# Nanobody mutations against a Thermus DUF433 protein

The target is a DUF433 domain-containing protein from Thermus.

Target sequence: MVLTERIPLVADEAGGLRVEGTRVYLEDLLDAYEGGLSPEEMVLAYPSLSLADVYAVLAWALRHPEEVAAYRERAKRAAQEAEERARVHFPKALLARLGRA

Starting nanobody, numbered sequentially along the chain: EVQLVESGGGLVQPGGSLRLSCAASGVTIDNYITGWFRQAPGKGREFVATHRTTDDGDRTNYADSVKGRFTISRDNAGNSVYLQMNSLRAEDTAVYYCLFLERNPYTGAPIRSYWGQGTQVTVSS

Folding the sequences together gives this model.
């Protein structure tokens, strides 16, 4: 019998992957991990997370480096496009007041 | 140099109480999420309690196994964090570590953590 477990990542409308039941994104966990923080420390920083979900997500990421790299590139491109669209609709001075410059 | 020094551990009978202290130097406690973890022999470190900053409402959180028995508190002037442990049980036996977690005050992203050396708590009849 092969044991299986669902990875607790869900996509939003823009294709961003967040931890199920939270507003914490895969990028947030990856950044903290690359910064040397443990899953236990991540849960302190992001209290909506469960420790088991953090371990599951990181284990998946370590096994799928190519998918993670593709995801980070897509997320970076999507963030750049959203920023450019916002600048077209909102003048730069207004965006600076909103913390989006 | 940042140092966290735990104290207050010892041997206690079941049902007894202990108060752990963690004194910090080299940092100010104001800007840190603080907490306690414990590690029993042959097990990994287990979350016990956390106390967030004043700008985050001084919120506290506890592991289910200690709720109602343990209370975390802070003394910002004395740069210390405490764990009051009541109604102690044999399963509370562990080395207790304090933790200070630095966060970017503007983005909230975690930066780094500091750990103490640990203090032994033994609950035995």
């Amino acid at each position: 019998m092969v044991l299986t477990e669902r990875i607790p990542l869900v996509a939003d409308e823009a294709g961003g992957l967040r931890v199920e039941g939270t507003r914490v994104y895969l990028e947030d966990l990856l950044d903290a991990y690359e910064g040397g923080l443990s899953p236990e420390e991540m849960v302190l920083a992001y209290p909506s997370l469960s420790l088991a979900d953090v371990y599951a997500v990181l284990a998946w990421a370590l096994r799928h480096p190519e998918e993670v790299a593709a995801y980070r590139e897509r997320a970076k491109r999507a963030a750049q496009e959203a920023e450019e669209r916002a600048r077209v609709h909102f003048p730069k001075a207004l965006l600076a007041r909103l913390g989006r410059a | 140099e940042v140092q966290l020094v735990e104290s207050g551990g010892g041997l206690v009978q079941p049902g007894g109480s202990l108060r752990l202290s963690c004194a910090a130097s080299g940092v100010t406690i104001d800007n840190y999420i603080t907490g306690w973890f414990r590690q029993a022999p042959g097990k990994g470190r287990e979350f016990v309690a956390t106390h967030r900053t004043t700008d985050d409402g001084d919120r506290t959180n506890y592991a289910d196994s200690v709720k109602g028995r343990f209370t975390i508190s802070r003394d910002n002037a004395g740069n210390s964090v405490y764990l009051q442990m009541n109604s102690l049980r044999a399963e509370d036996t562990a080395v207790y570590y304090c933790l200070f977690l630095e966060r970017n005050p503007y983005t909230g992203a975690p930066i780094r953590s500091y750990w103490g050396q640990g203090t032994q708590v033994t609950v035995s009849s």

All structures and binding outcomes here are computed rather than measured.

## Trial 1: Leu99Ile and Ser113Arg

After Leu99Ile and Ser113Arg, how well does the nanobody bind?

Prediction: Probably far less well, so the starting design remains the current lead.

In the binder's CDR3 loop, Leu99 rests against target Leu44, and Ser113 hydrogen-bonds to target Glu41. Although arginine could in principle pair with that glutamate, the variant has no reliable bound model. Either mutation could be responsible.

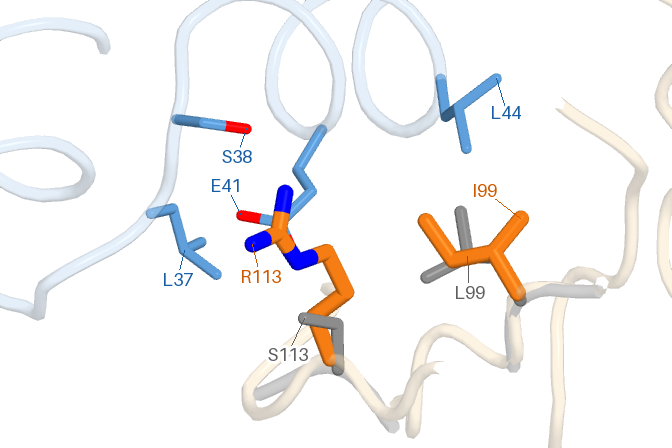
Leu99Ile and Ser113Arg are overlaid on the earlier pose, with old side chains gray, new ones orange, and target Leu37, Ser38, Glu41 and Leu44 blue. Here and below, any dashes link polar atoms that lie close in one sampled model; only those that persist from model to model count as bonds in the text.

## Trial 2: Arg52Gly

Is Arg52Gly expected to increase affinity for the target?

Prediction: No, a large decrease is expected.

Binder Arg52, in CDR2, hydrogen-bonds to the backbone of target Leu44 and lies against target Pro47. Glycine has no side chain for either job and makes the loop more flexible, which may explain why no convincing complex emerges.

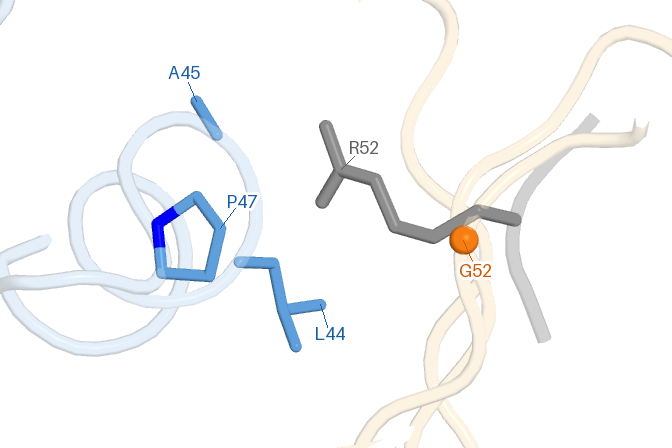
Arg52Gly is shown beside target Leu44, Ala45 and Pro47.

## Trial 3: Arg52Phe and Arg112Pro

Does the variant with Arg52Phe and Arg112Pro bind less or more avidly than the current lead?

Prediction: Far less avidly.

Phenylalanine cannot reproduce binder Arg52's hydrogen bond to the target backbone. Arg112 only grazes target Leu37, but a proline there could reshape CDR3. The variant's placement is uncertain, and the two effects cannot be separated.

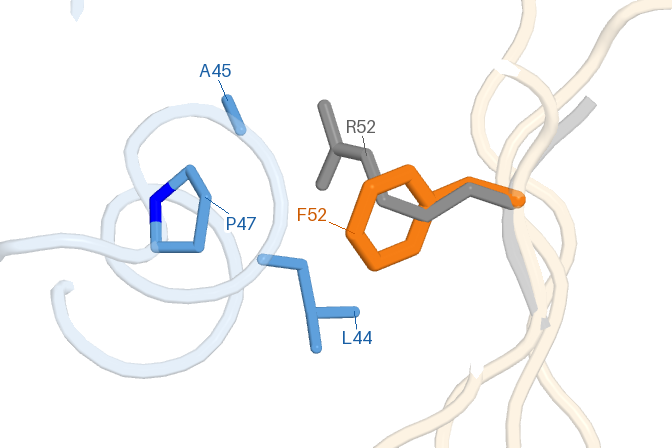
Arg52Phe is overlaid on the earlier pose near target Leu44, Ala45 and Pro47.

## Trial 4: Arg52Tyr

True or false: Arg52Tyr would cost the nanobody some of its binding.

Prediction: True, much of it is lost.

Tyrosine can donate a hydrogen bond, yet this single mutation leaves no dependable pose. Its rigid ring may be unable to reach the backbone of target Leu44 as the flexible arginine does.

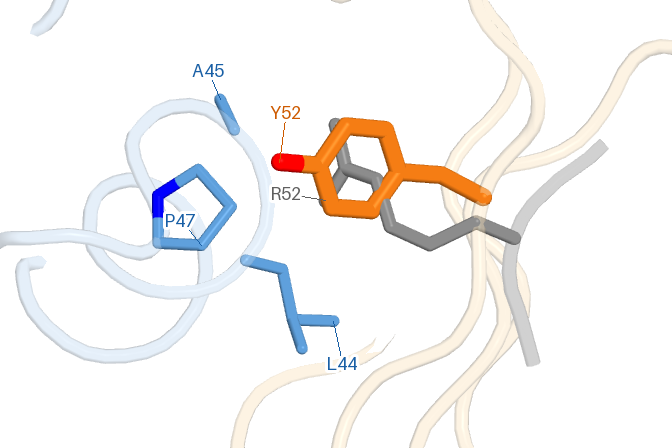
Arg52Tyr appears with target Leu44, Ala45 and Pro47.

## Trial 5: Arg52Glu and Ile111Leu

With Arg52Glu and Ile111Leu, does the nanobody still hold onto the target as well as before?

Prediction: No, it holds on less well.

Glutamate reverses the charge at binder position 52 and cannot donate a hydrogen bond to target Leu44's carbonyl. Ile111, in CDR3, only brushes target Leu37. That makes Arg52Glu the likelier cause, though there is no trustworthy complex to inspect.

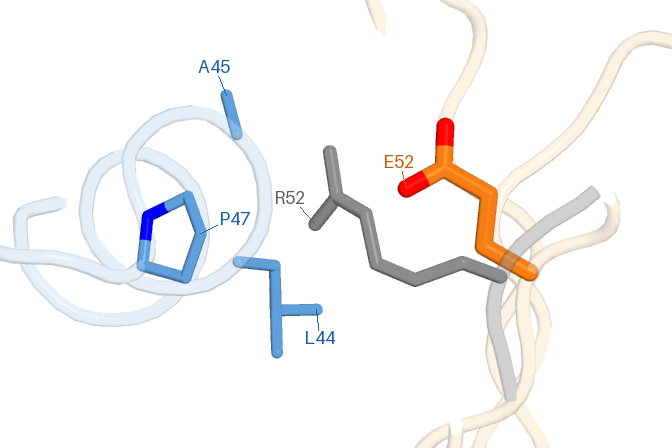
Arg52Glu is superimposed on the earlier pose beside target Leu44, Ala45 and Pro47.

## Trial 6: Thr50Glu

Suppose you are considering ordering the Thr50Glu variant. Does it bind better or worse than the current lead?

Prediction: Worse; binding drops.

Binder Thr50, in CDR2, sits against target Leu44. With glutamate there, no clear binding arrangement is found. Burying a charge beside a hydrophobic leucine is probably costly.

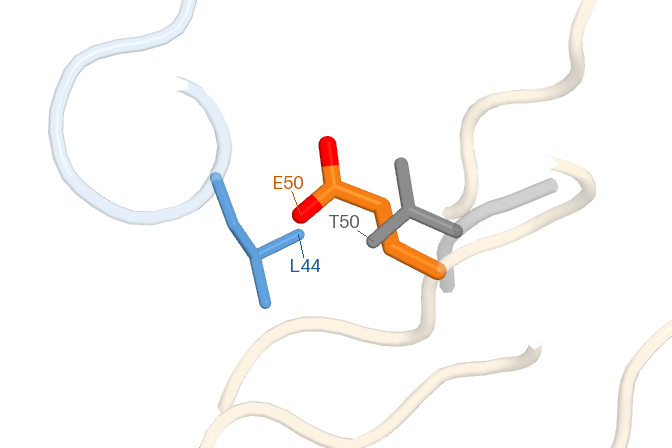
Thr50Glu is shown next to target Leu44.

## Trial 7: Arg52Leu and Ser113Glu

How well does the nanobody bind after Arg52Leu and Ser113Glu?

Prediction: Probably far less well than before.

Leucine cannot keep binder Arg52's hydrogen bond to target Leu44, while glutamate at binder position 113 may repel the serine's former partner, target Glu41. Either could explain why the variant cannot be placed reliably.

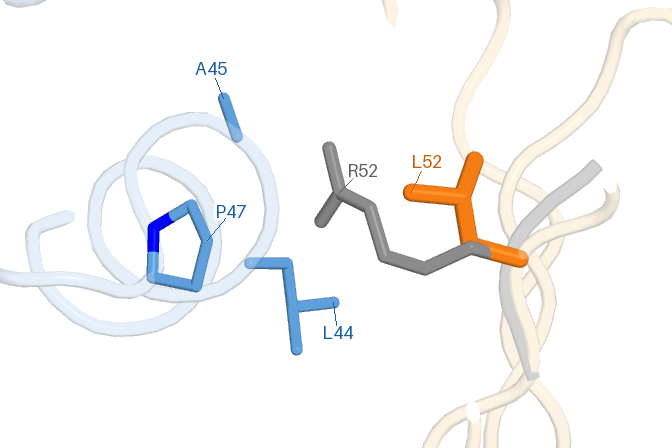
Arg52Leu is overlaid on the earlier pose with target Leu44, Ala45 and Pro47.

## Trial 8: Thr50Val

Is Thr50Val expected to raise the nanobody's affinity?

Prediction: Yes, an increase is expected, and Thr50Val joins the current lead.

Valine keeps threonine's branched shape and its contact with target Leu44, but replaces the hydroxyl with a methyl group, which plausibly suits that nonpolar neighbor. Binder Leu101 also shifts its packing from target Leu44 to Leu37.

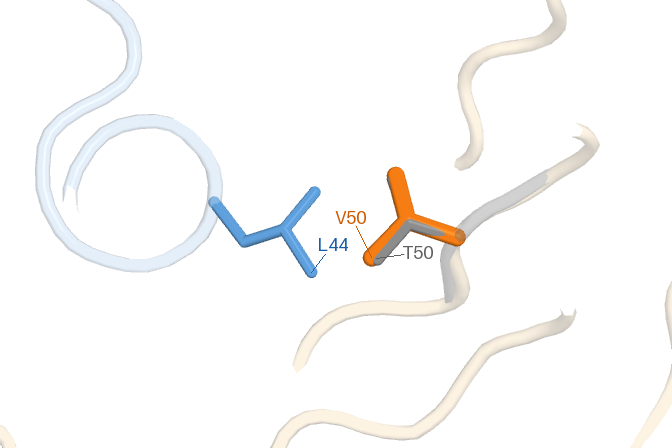
Thr50Val appears beside target Leu44, with the old binder overlaid on the new pose.

## Trial 9: Leu101Val

Does the Leu101Val variant bind less or more avidly than the current lead?

Prediction: Far less avidly.

Binder Leu101, in CDR3, now touches target Leu37 and Ala45. The valine variant yields no credible complex, perhaps because the shorter side chain cannot reach them with the surrounding binder residues as they stand.

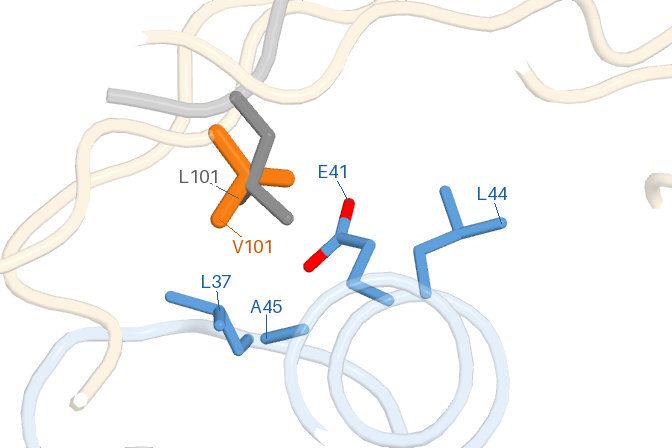
Leu101Val is shown among target Leu37, Glu41, Leu44 and Ala45.

## Trial 10: Thr107Ser and Pro110Val

True or false: Thr107Ser with Pro110Val would cost the nanobody some binding.

Prediction: True, and the loss is large.

In CDR3, Thr107 makes no consistent target contact, whereas Pro110 nestles against target Leu37, Ala45 and Tyr46. The variant has no well-defined pose. Valine, which branches close to the backbone, may fit this patch poorly, but Thr107Ser could also disturb the loop.

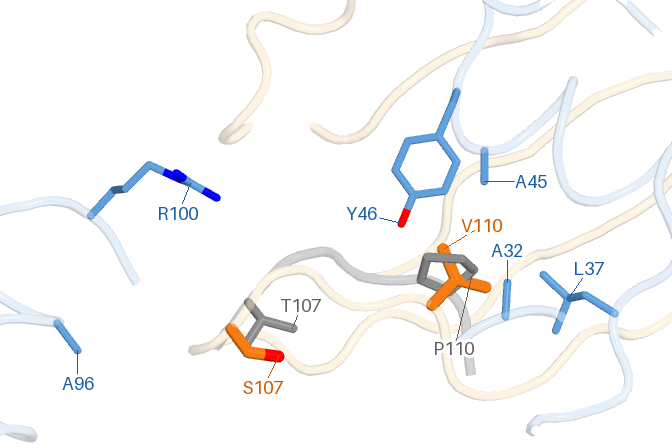
Thr107Ser and Pro110Val appear with target residues including Ala32, Leu37, Ala45 and Tyr46.

## Trial 11: Val50Asn and Pro110Leu

Does the variant with Val50Asn and Pro110Leu still hold onto the target as well as before?

Prediction: Yes, and even better. Both mutations are carried forward.

Binder Asn50 keeps the packing against target Leu44 and adds a hydrogen bond to its backbone, while binder Arg52 gives up that bond and its contact with target Pro47. Unlike glutamate, asparagine is neutral and can donate a hydrogen bond, which may be why it fits.

Binder Leu110 meets target Leu37, Ala45 and Tyr46, as proline does, and may fill that hydrophobic patch more fully. Binder Ile33, Phe37 and Arg45 gain contacts with target Ala45, Val43 and Glu40, respectively. Neither mutation can be credited alone.

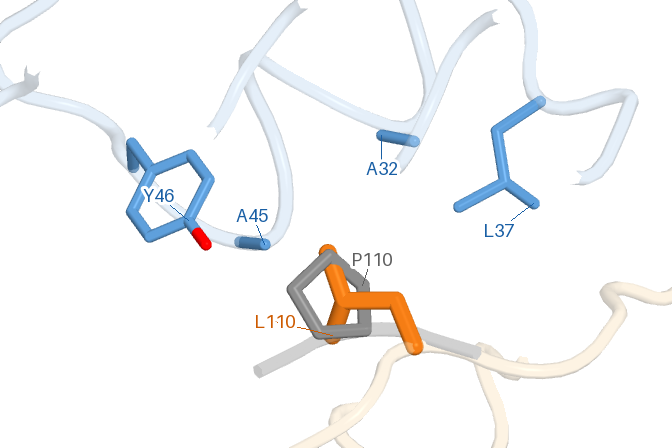
Pro110Leu is shown with target Ala32, Leu37, Ala45 and Tyr46.

## Trial 12: Ile33Val and Ser113Val

If you order the variant with Ile33Val and Ser113Val, should you expect better or worse binding than the current lead's?

Prediction: Worse; binding drops sharply.

Binder Ile33, in CDR1, touches target Leu44 and Ala45, and valine shortens its reach. Valine at binder position 113 replaces the hydroxyl that bonds to target Glu41 and adds bulk. Either change may account for the lack of a dependable pose.

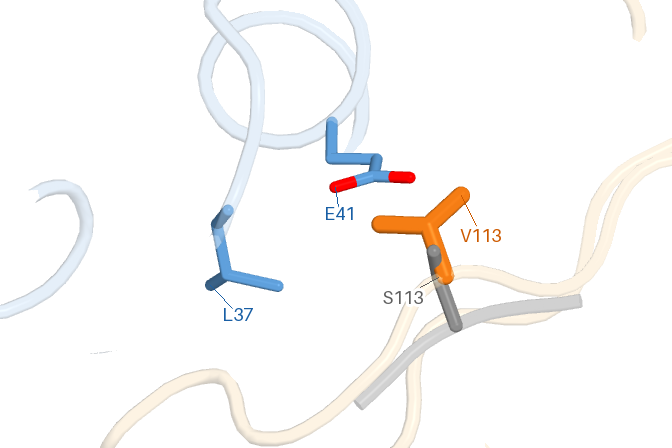
Ser113Val is overlaid on the earlier pose near target Leu37 and Glu41.

## Trial 13: Leu99Phe

After Leu99Phe, how well does the nanobody bind?

Prediction: Probably far less well than before.

Binder Leu99 lies against target Leu44. Phenylalanine is also hydrophobic, yet gives no convincing complex, suggesting that the space is too tight for an aromatic ring.

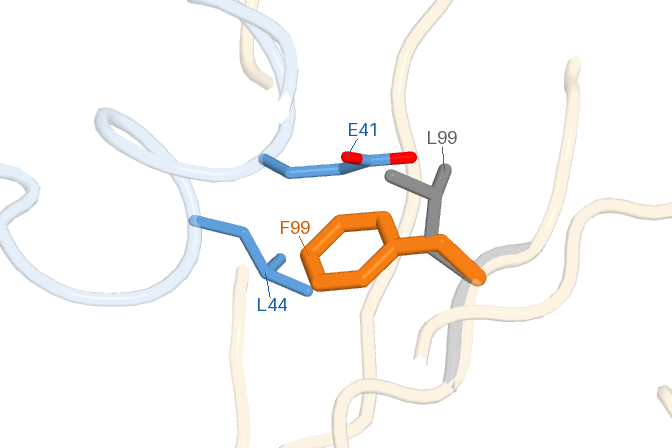
Leu99Phe is superimposed on the earlier pose beside target Glu41 and Leu44.

## Trial 14: Leu101Val and Ser113Ala

Are Leu101Val and Ser113Ala together expected to increase affinity?

Prediction: Yes, an increase is expected, and both enter the current lead.

Going into this trial, binder Leu101 touches target Leu37, Leu44 and Ala45, whereas Val101 meets target Glu41 and Leu44. Binder Ala113 loses the serine's hydrogen bond but stays against Glu41, which binder Leu99 now also contacts. The two smaller side chains may let the target helix settle closer.

Leu101Val alone is strongly unfavorable in trial 9, so context matters. The difference could come from Ala113, from the binder's Asn50 and Leu110, or from their combination.

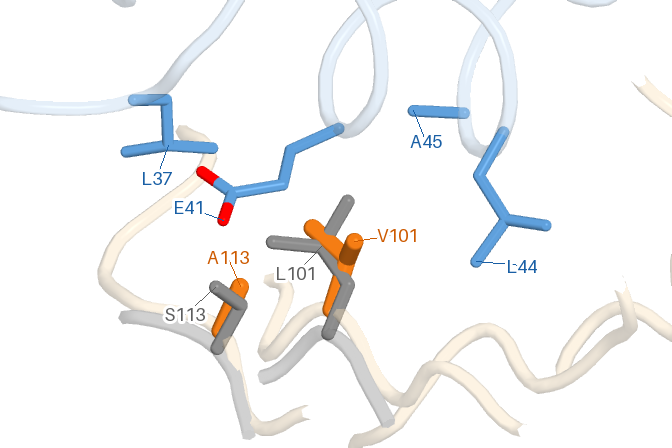
Leu101Val and Ser113Ala appear with target Leu37, Glu41, Leu44 and Ala45.

## Trial 15: Ile29Val

Does the Ile29Val variant bind less or more avidly than the current lead?

Prediction: About equally avidly, and the mutation is not kept.

Neither side chain at this CDR1 position makes a lasting target contact, which probably explains the tolerance. Binder Leu110 gains a contact with target Ala32, without evident benefit.

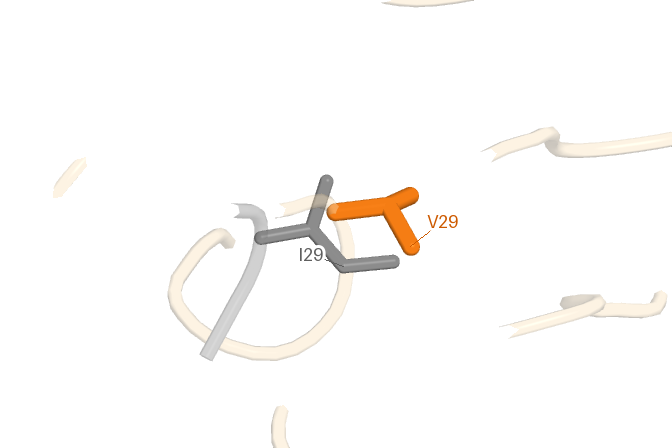
Ile29Val is shown with no target residue close enough to draw.

## Trial 16: Gly35Asp and Leu99Phe

True or false: Gly35Asp with Leu99Phe would cost the nanobody some binding.

Prediction: True, a great deal is lost.

Binder Gly35, in CDR1, just reaches target Leu44, so aspartate would bring bulk and charge to a nonpolar spot. Binder Leu99 contacts target Glu41 and Leu44. No reliable pose emerges, but Leu99Phe is already unfavorable alone in trial 13, leaving the aspartate's share unknown.

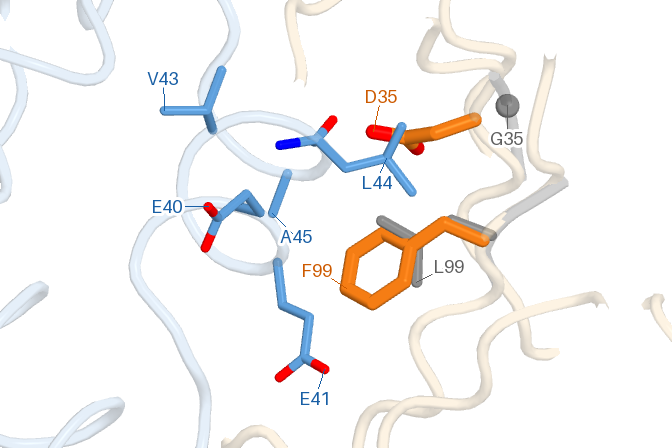
Gly35Asp and Leu99Phe are overlaid on the earlier pose near target Glu40, Glu41, Val43, Leu44 and Ala45.

## Trial 17: Thr34Lys and Gly35Ala

With Thr34Lys and Gly35Ala, does the nanobody hold on as well as before?

Prediction: No, it holds on far less well.

Both original CDR1 residues only skim target Leu44, and the variant's placement is uncertain, so contacts do not explain a loss this large. Alanine might crowd that leucine, or lysine might disturb the binder's own fold.

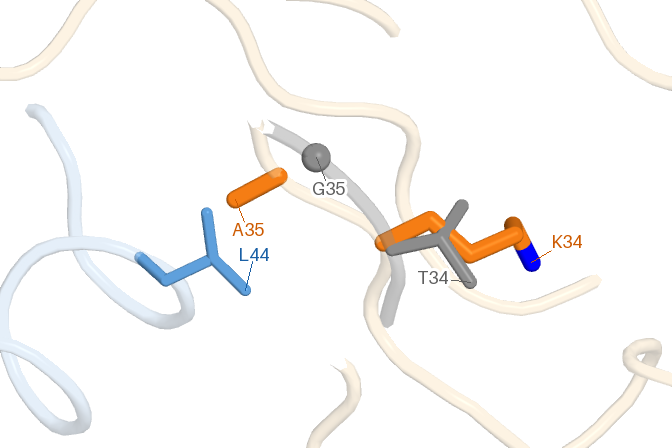
Thr34Lys and Gly35Ala are superimposed on the earlier pose beside target Leu44.

## The resulting design

The best design comes from trial 14 and carries Thr50Asn, Leu101Val, Pro110Leu and Ser113Ala relative to the start. It is predicted to bind far better than the starting nanobody, with a confidently modelled interface.

Final sequence: EVQLVESGGGLVQPGGSLRLSCAASGVTIDNYITGWFRQAPGKGREFVANHRTTDDGDRTNYADSVKGRFTISRDNAGNSVYLQMNSLRAEDTAVYYCLFVERNPYTGALIRAYWGQGTQVTVSS

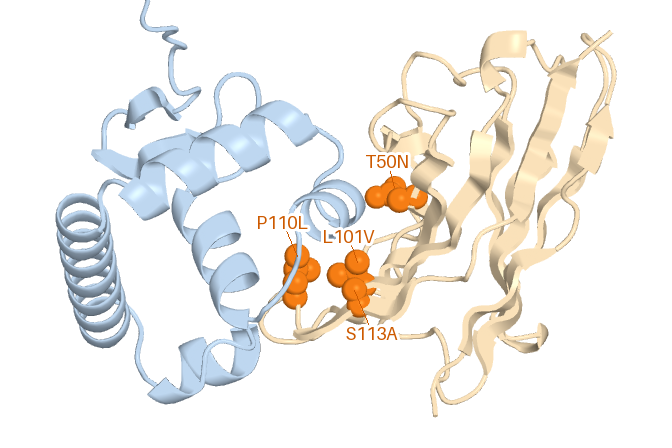
The final complex shows the target in pale blue, the binder in pale orange, and side chains that differ from the start as orange spheres.

## What this target wants from a binder

The predictions favor a close-fitting, mostly hydrophobic cradle around target Leu44, formed by binder Ile33, Phe37, Phe47, Leu99 and Val101. Beside it, they favor hydrogen-bond donors for the target backbone: binder Asn50 bonds to Leu44, and binder Arg52 to Ala45.

Binder Leu110 supplies a nonpolar cover for target Leu37, Ala45 and Tyr46. At target Glu41, the favored arrangement combines the binder's compact Val101 and Ala113 with a hydrogen bond from framework Trp115. Framework Arg45 and Asn61 add contacts with target Glu40 and Pro47, respectively.

The predictions argue against replacing binder Arg52, placing a negative charge at position 50, or putting phenylalanine at 99. Larger residues at 35 and 113, and valine at 110, also look unfavorable, though each is tested only alongside another mutation. Valine at 101 is favored only together with the other retained mutations, so each side chain is best judged with its neighbors.